Engineer: The site on ThiS, a thiamine biosynthesis protein from Colwelliaceae, mixes oily side chains with charges of both signs and exposed backbone. An antibody Fv has to cover the first without leaving the polar groups stranded.

The target is: MPTAKPQTASINIFINGESISLTDSSNNTLTDALTIYQQQNTALSNFALALNGEFISRADHPNTALKPNDSIDIFAPIQGG

The starting design is: VH: DVQLQESGPSLVKPSQTLSLTCSVTGDSVSRHYWSWIRKFPGNRLEYMGYVDSDGDTTYNPSLKSRISITRDTSKNQYYLDLNSVTTEDTATYYCANNRLDYWGQGTLVTVSA VL: DIVLTQSPATLSVTPGNSVSLSCRASQSVEIELHWYQQKSHESPRLLIKFANILLSGIPSRFSGSGSGTDFTLSINSVETEDFGMYFCQQSEKSPRTFGGGTKLEIK

In silico complex, binder last:
Amino acid sequence: MPTAKPQTASINIFINGESISLTDSSNNTLTDALTIYQQQNTALSNFALALNGEFISRADHPNTALKPNDSIDIFAPIQGG
Amino acid sequence: DVQLQESGPSLVKPSQTLSLTCSVTGDSVSRHYWSWIRKFPGNRLEYMGYVDSDGDTTYNPSLKSRISITRDTSKNQYYLDLNSVTTEDTATYYCANNRLDYWGQGTLVTVSA
Amino acid sequence: DIVLTQSPATLSVTPGNSVSLSCRASQSVEIELHWYQQKSHESPRLLIKFANILLSGIPSRFSGSGSGTDFTLSINSVETEDFGMYFCQQSEKSPRTFGGGTKLEIK
Repeated sequence: MPTAKPQTASINIFINGESISLTDSSNNTLTDALTIYQQQNTALSNFALALNGEFISRADHPNTALKPNDSIDIFAPIQGG
Repeated sequence: DVQLQESGPSLVKPSQTLSLTCSVTGDSVSRHYWSWIRKFPGNRLEYMGYVDSDGDTTYNPSLKSRISITRDTSKNQYYLDLNSVTTEDTATYYCANNRLDYWGQGTLVTVSA
Repeated sequence: DIVLTQSPATLSVTPGNSVSLSCRASQSVEIELHWYQQKSHESPRLLIKFANILLSGIPSRFSGSGSGTDFTLSINSVETEDFGMYFCQQSEKSPRTFGGGTKLEIK
């Protein structure tokens, strides 16, 4: 039987107003949140991201840890505007 | 409006530590990410690193063993320390927010014997 | 590191004419490409973020295009205040990097 991790580190965050639960991740990063978001929504490409109103470049996503109730805004600053 | 201003020595001797202060007004250092950038003679720009809203840092790997970025939220300031400088560290140093849309005026630091 | 190659290194233009400045990335940066202007004795000024989004207060004669590896900054009808250095900067991968710049000068 696989060893289940306790779910005591579960956090909820928001992406474009949608509640996303982060569980079983020791880091709970922007990269982790986006992976879950894309499983539940259309895959992202050519997007920009703000965390709690602060732009976070994609280079920093793997190193940006999330806290409970963090708010992420994703926007596609693309053509067709 | 957010304003940033660099301060510190304009001349540093080789092997010493270059130490600069960025004073921030119009916003709180504790709520945002803050960066250091430098411009060498000849117009080459280098992104040095940042401190995030939790006080954690990310550095350009080329500087990792020599760079430290810290902050003092009570003074609304953040700092650059660059250890063991050489003449190749002569540059204009800028503080900026992480989006790089607010920049300080820049301060020229010359490293010379 | 992602290398950004800007061309031409120097671009001489008569005011009123239009120009295009090139930035090529050594690998895809998707849309994480930004353009800055720096005039003598000034700090860099962000003009365009995410390849094609003009910042508030930047004249509409500036525009950006491209994605992936090839990007263009266009200035329609260059004005005398536009002369100076132009840099591209990528934020797709750490460390963030800047291009070597294009000097826009009066012909």

Analyst: Every structure and binding effect here is computed, with none measured. Numbering runs sequentially along each chain, with no antibody scheme. Binder residues are marked heavy or light, and all others are the target's.

Engineer: The first trial puts glutamine in place of heavy Asp54, which salt-bridges Lys67, and threonine in place of light Ile31, which rests against Asn46, Phe47 and Pro77. True or false: this costs binding.

Analyst: True, predicted binding falls. No reliable pose emerges. Losing a charge pair or shrinking an oily contact could each be responsible.

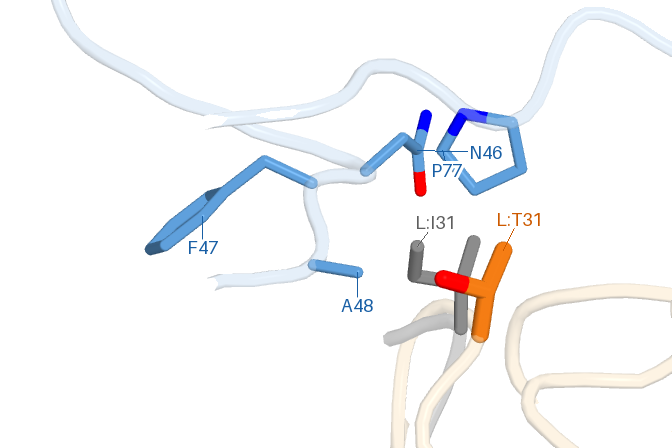
Threonine in place of light Ile31 near Asn46, Phe47, Ala48 and Pro77, with the old side chain gray, the new orange and target residues blue. Dashes in these pictures mark polar contacts in a single prediction; the description keeps to bonds found in a majority of the models.

Engineer: Next, histidine in place of light Glu32, which binds Arg58 by charge and through its backbone, and methionine in place of light Ser94, which grazes Ala59. Gain, loss or neutral?

Analyst: A predicted loss. The placement is uncertain, so I can only suggest that histidine fits poorly beside Arg58 or that methionine is too bulky.

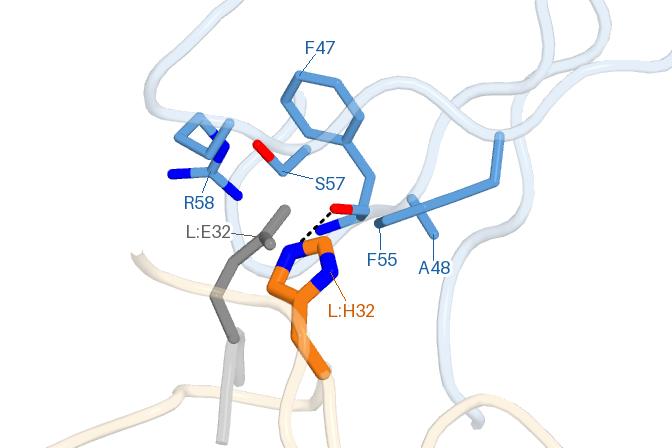
Histidine in place of light Glu32, with Phe47, Phe55, Ser57 and Arg58.

Engineer: Light Glu92 salt-bridges Arg58 and makes a backbone hydrogen bond with Ala59. Say whether arginine in its place hurts or helps.

Analyst: It hurts, by prediction. The complex has no dependable arrangement, probably because an attraction to Arg58 becomes a repulsion.

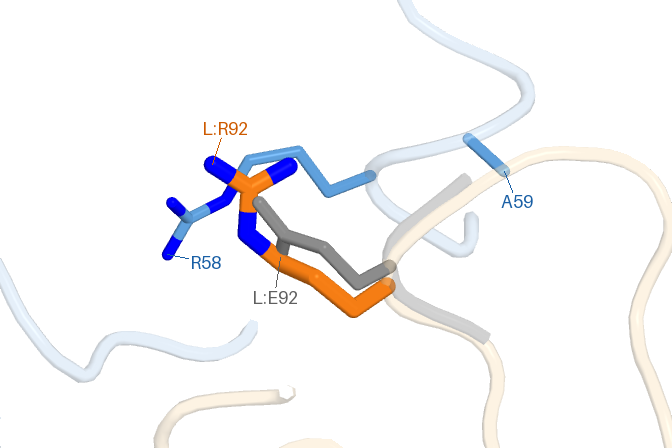
Arginine in place of light Glu92, with Arg58 and Ala59.

Engineer: Take aspartate in place of heavy Tyr33, which lies against Ile56, with valine in place of light Ile53, which touches Pro77. How does binding change?

Analyst: It is expected to erode. The new contacts are unresolved, but both replacements remove nonpolar surface, and aspartate adds negative charge near an acidic part of the target.

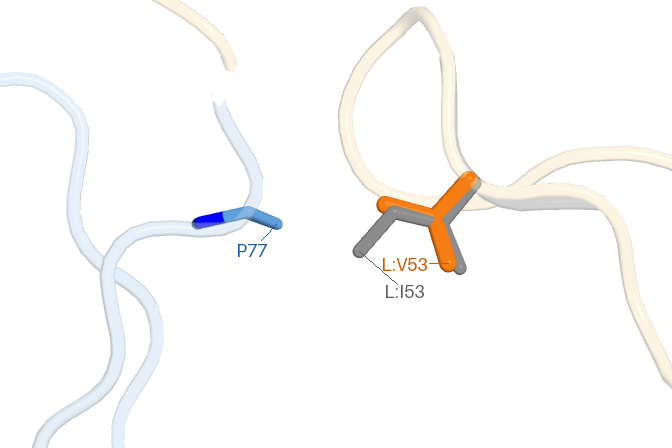
Valine in place of light Ile53 near Pro77, with the variant laid onto the earlier design's pose.

Engineer: Now leucine in place of that same heavy Tyr33, and lysine in place of light Glu30, another salt-bridge partner of Arg58. Tell me plainly, help or harm?

Analyst: Harm, in the prediction, with no trustworthy pose. Lysine may repel Arg58, though leucine could share the blame. The starting design remains the running best.

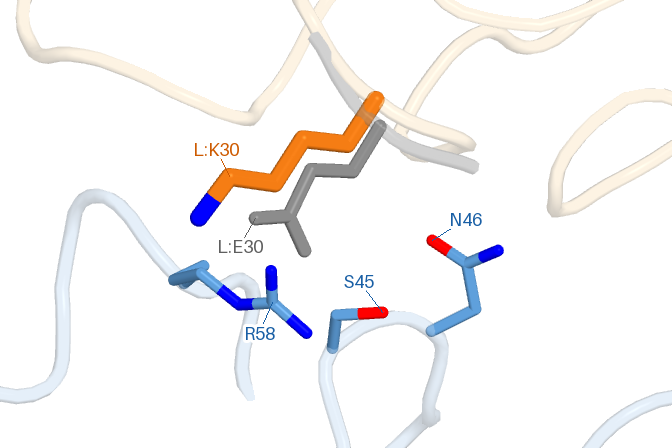
Lysine in place of light Glu30, with Ser45, Asn46 and Arg58.

Engineer: Could arginine in place of heavy Tyr33, exchanging the ring on Ile56 for a charge, give a tighter hold?

Analyst: Yes, a tighter predicted hold, and this becomes the running best. Arginine salt-bridges Asp60 and hydrogen-bonds to Thr64 and the Asn63 backbone, while light Phe50 loses touch with Pro77. Its length and hydrogen-bond donors seem to reach partners that tyrosine leaves unused.

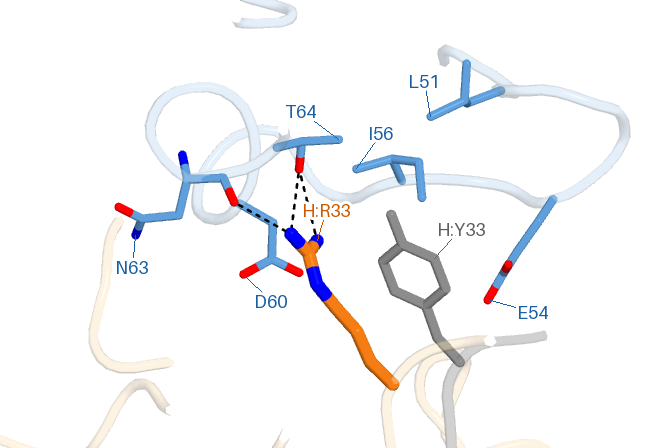
Arginine in place of heavy Tyr33, with Ile56, Asp60, Asn63 and Thr64.

Engineer: Then asparagine in place of heavy Arg99, now only brushing Glu54 and Phe55, and glutamate in place of light Leu55, which has no lasting target contact. True or false: binding is lost.

Analyst: False; predicted binding improves, and both carry forward. Neither position gains contact, but neighboring heavy Asn98 now hydrogen-bonds to Glu54 and the Phe55 backbone. The shorter side chain may let that loop settle, though the two effects cannot be separated.

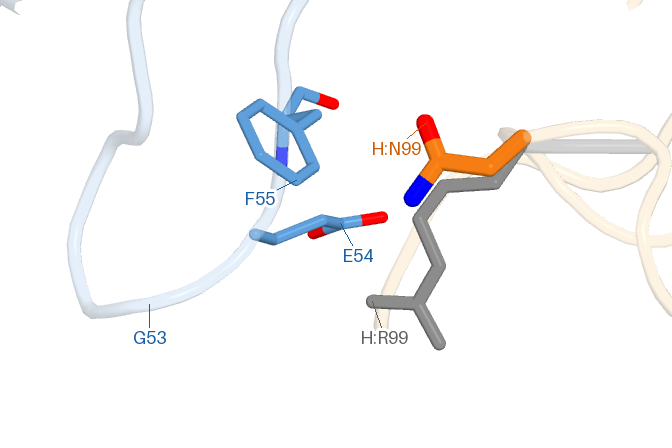
Asparagine in place of heavy Arg99, with Gly53, Glu54 and Phe55.

Engineer: Light Glu32 sits against Ser57 and holds Arg58 by salt bridge and backbone hydrogen bond, while light Ser94 skims Ala59. Label glutamine in place of Glu32 plus aspartate in place of Ser94: gain, loss or neutral.

Analyst: A computed gain, so both join the running best. Glutamine gives up the salt bridge but hydrogen-bonds to the backbones of both Phe47 and Arg58. Aspartate still only skims Ala59. Light Phe50 meets Ser57 and light Ile53 meets Phe55, while heavy Asn98 loses its new bonds. An amide that both donates and accepts may suit this backbone better than glutamate or histidine, but no trial isolates it.

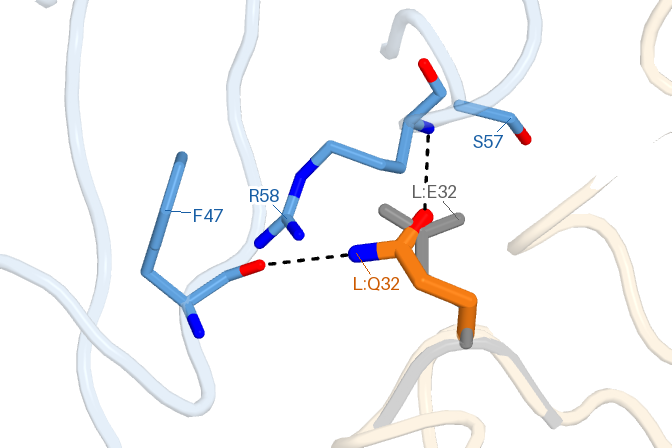
Glutamine in place of light Glu32, with Phe47, Ser57 and Arg58.

Engineer: Consider tyrosine back in place of heavy Arg33, the partner of Asp60, Asn63 and Thr64, with methionine in place of light Ile31, nestled against Asn46, Phe47, Ala48 and Pro77. Does that hurt or help?

Analyst: It hurts predicted binding badly, leaving no credible pose. Undoing the arginine plausibly contributes, and flexible methionine may fit less well than isoleucine.

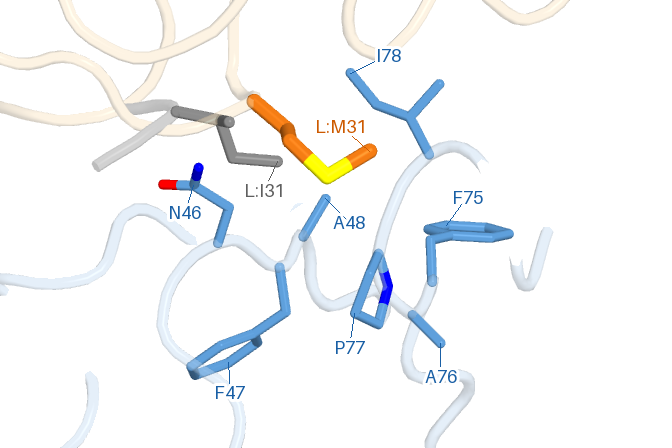
Methionine in place of light Ile31, with Asn46, Phe47, Ala48 and Pro77.

Engineer: Explain briefly what phenylalanine alone does in place of heavy Arg33 and its polar contacts.

Analyst: It erodes modelled binding. The binder shifts, setting phenylalanine against Glu54. Heavy Asp54 regains Lys67, but light Glu30 loses Asn46 and light Gln32 loses the Arg58 backbone. The ring cannot supply arginine's charge or side-chain hydrogen bonds, which likely anchor the pose.

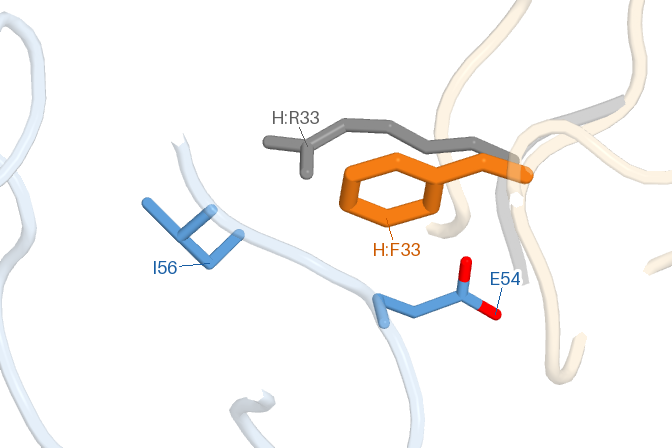
Phenylalanine in place of heavy Arg33 near Glu54 and Ile56, with the old binder laid onto the new pose.

Engineer: And leucine alone in place of light Ile31, on that patch from Asn46 to Ala48 plus Pro77? Plainly, does it help or harm?

Analyst: It harms, and the predicted loss is large. Leucine keeps the other contacts but misses Ala48. The pose moves, and heavy Arg33 leaves Asp60, Asn63 and Thr64 for Glu54. Leucine is an isomer of isoleucine, so shape seems to matter here beyond oiliness, consistent with the threonine and methionine trials.

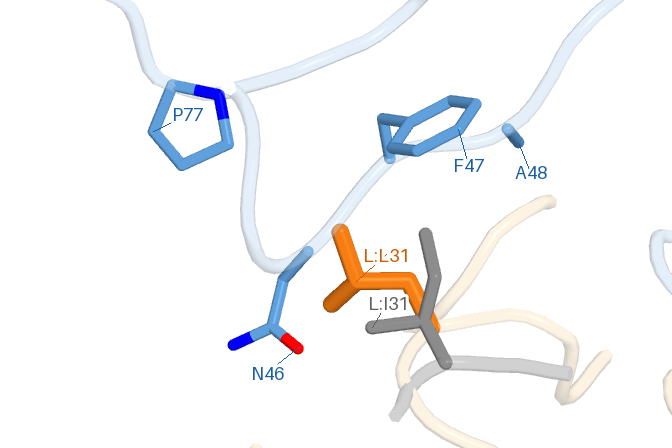
Leucine in place of light Ile31, with Asn46, Phe47, Ala48 and Pro77.

Engineer: Light Lys49, in the framework, leans on Phe55, and light Ser91 hydrogen-bonds to Ser57 and the Ala59 backbone. Could arginine in place of Lys49 and aspartate in place of Ser91 tighten the hold?

Analyst: No, the predicted hold stays similar, and neither is kept. Both preserve those contacts. Gains elsewhere, including heavy Tyr50 bonding to Asp60, appear to offset losses such as light Ile31 leaving Ala48.

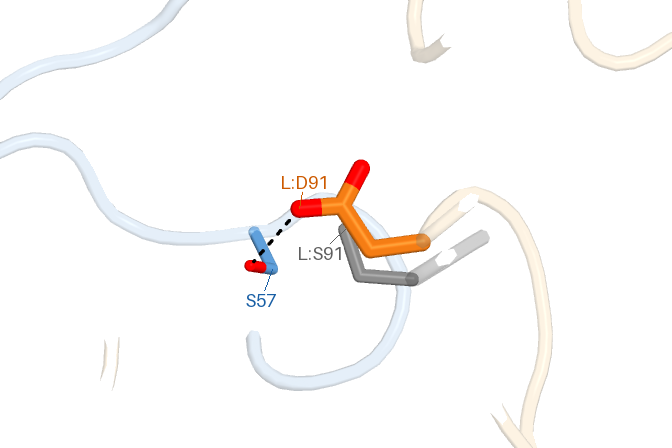
Aspartate in place of light Ser91, with Ser57.

Engineer: Light Asn52 hardly reaches Pro77. True or false: leucine in its place costs binding.

Analyst: True, computed binding drops. Yet leucine settles against Pro77 and Ile78, and light Ile53 picks up Pro77. These added contacts do not explain the loss.

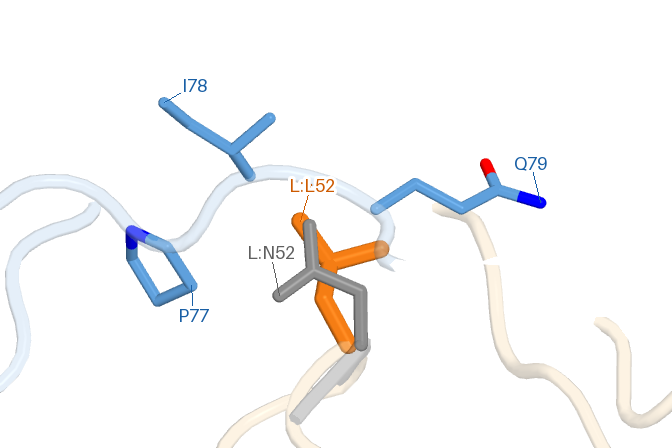
Leucine in place of light Asn52, with Pro77, Ile78 and Gln79.

Engineer: How would you label leucine in place of light Glu30, which binds Arg58 and Asn46, together with tyrosine in place of light Ile53, which rests on Phe55?

Analyst: As a predicted loss. Leucine touches Arg58 without a salt bridge, and tyrosine reaches Phe75, Ala76 and Ile78. The binder shifts, and heavy Arg33 again loses Asp60, Asn63 and Thr64. The new packing apparently cannot repay the lost polar contacts, whichever replacement drives the move.

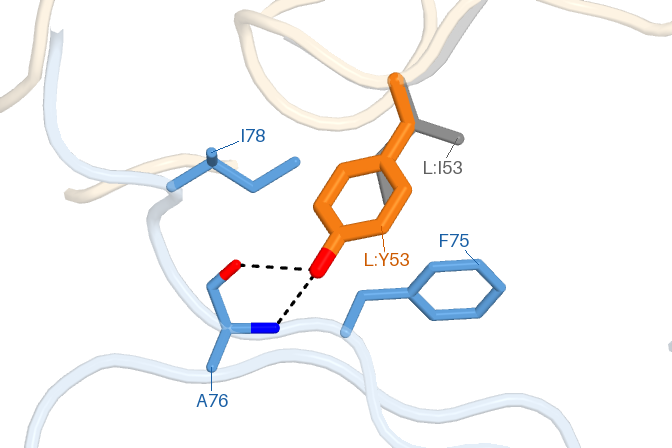
Tyrosine in place of light Ile53 near Phe75, Ala76 and Ile78, with the old binder laid onto the new pose.

Engineer: Light Arg96 salt-bridges Asp60. Say whether lysine in its place hurts or helps.

Analyst: It is predicted to hurt. The salt bridge survives and heavy Asn99 gains contact with Phe55, so the contacts give no clear reason. Arginine's broader charged group may simply fit better.

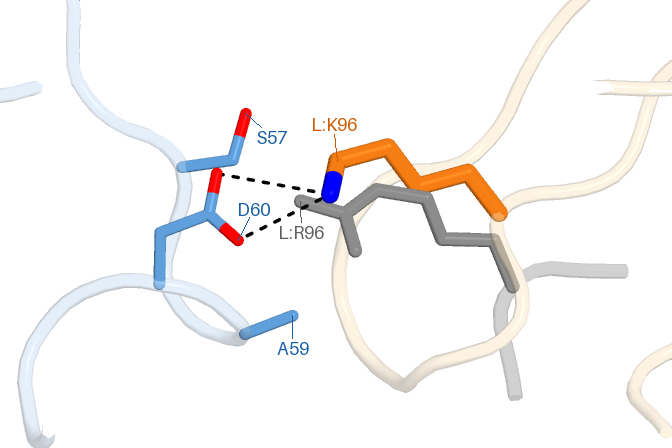
Lysine in place of light Arg96, with Ser57, Ala59 and Asp60.

Engineer: Heavy Tyr50 now makes only glancing contact with Asp60 and Asn63. How does lysine in its place change binding?

Analyst: It boosts predicted binding and is kept. Lysine salt-bridges Asp60, probably turning an underused position into a useful charge pair.

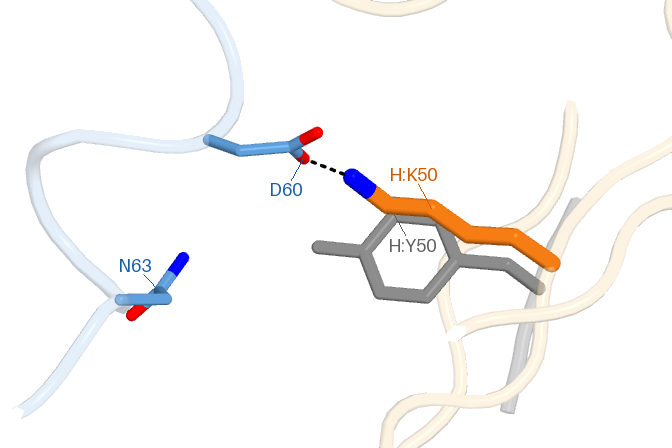
Lysine in place of heavy Tyr50, with Asp60 and Asn63.

Engineer: Which design is best overall?

Analyst: That one, predicted to bind far better than the start, with a confidently modelled interface. It carries the replacements heavy Arg33, Lys50 and Asn99, and light Gln32, Glu55 and Asp94.

Its sequences are: VH: DVQLQESGPSLVKPSQTLSLTCSVTGDSVSRHRWSWIRKFPGNRLEYMGKVDSDGDTTYNPSLKSRISITRDTSKNQYYLDLNSVTTEDTATYYCANNNLDYWGQGTLVTVSA VL: DIVLTQSPATLSVTPGNSVSLSCRASQSVEIQLHWYQQKSHESPRLLIKFANILESGIPSRFSGSGSGTDFTLSINSVETEDFGMYFCQQSEKDPRTFGGGTKLEIK

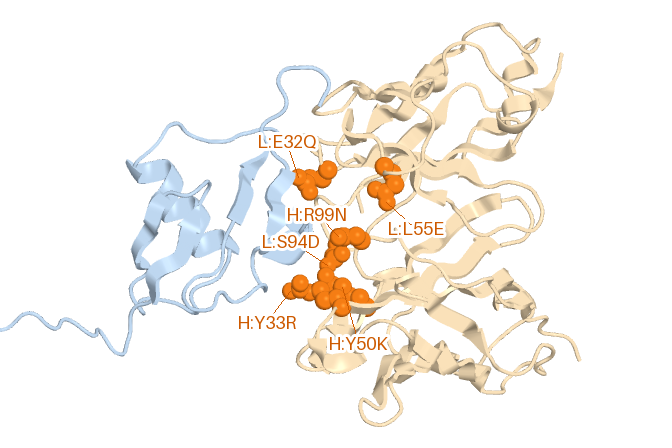
The whole final complex, with the target pale blue, the binder pale orange and side chains that differ from the start as orange spheres.

Engineer: What does this target want from a binder?

Analyst: The predictions favor positive side chains around Asp60: lysine at heavy 50, arginine at light 96, and arginine at heavy 33, which also reaches Asn63 and Thr64. Light Asp94 sits close to Asp60 with the same charge, so its inclusion is no proof of benefit.

Around Arg58 they favor glutamates at light 30 and 92, with glutamine at light 32 meeting exposed backbone. On the nonpolar surface they favor isoleucine specifically at light 31, with light Phe50 and Ile53 against Phe55.

They argue against positive charge facing Arg58, aromatic rings at heavy 33, and extra bulk toward Ile78. Even swaps that look conservative, leucine at light 31 or lysine at light 96, weaken predicted binding.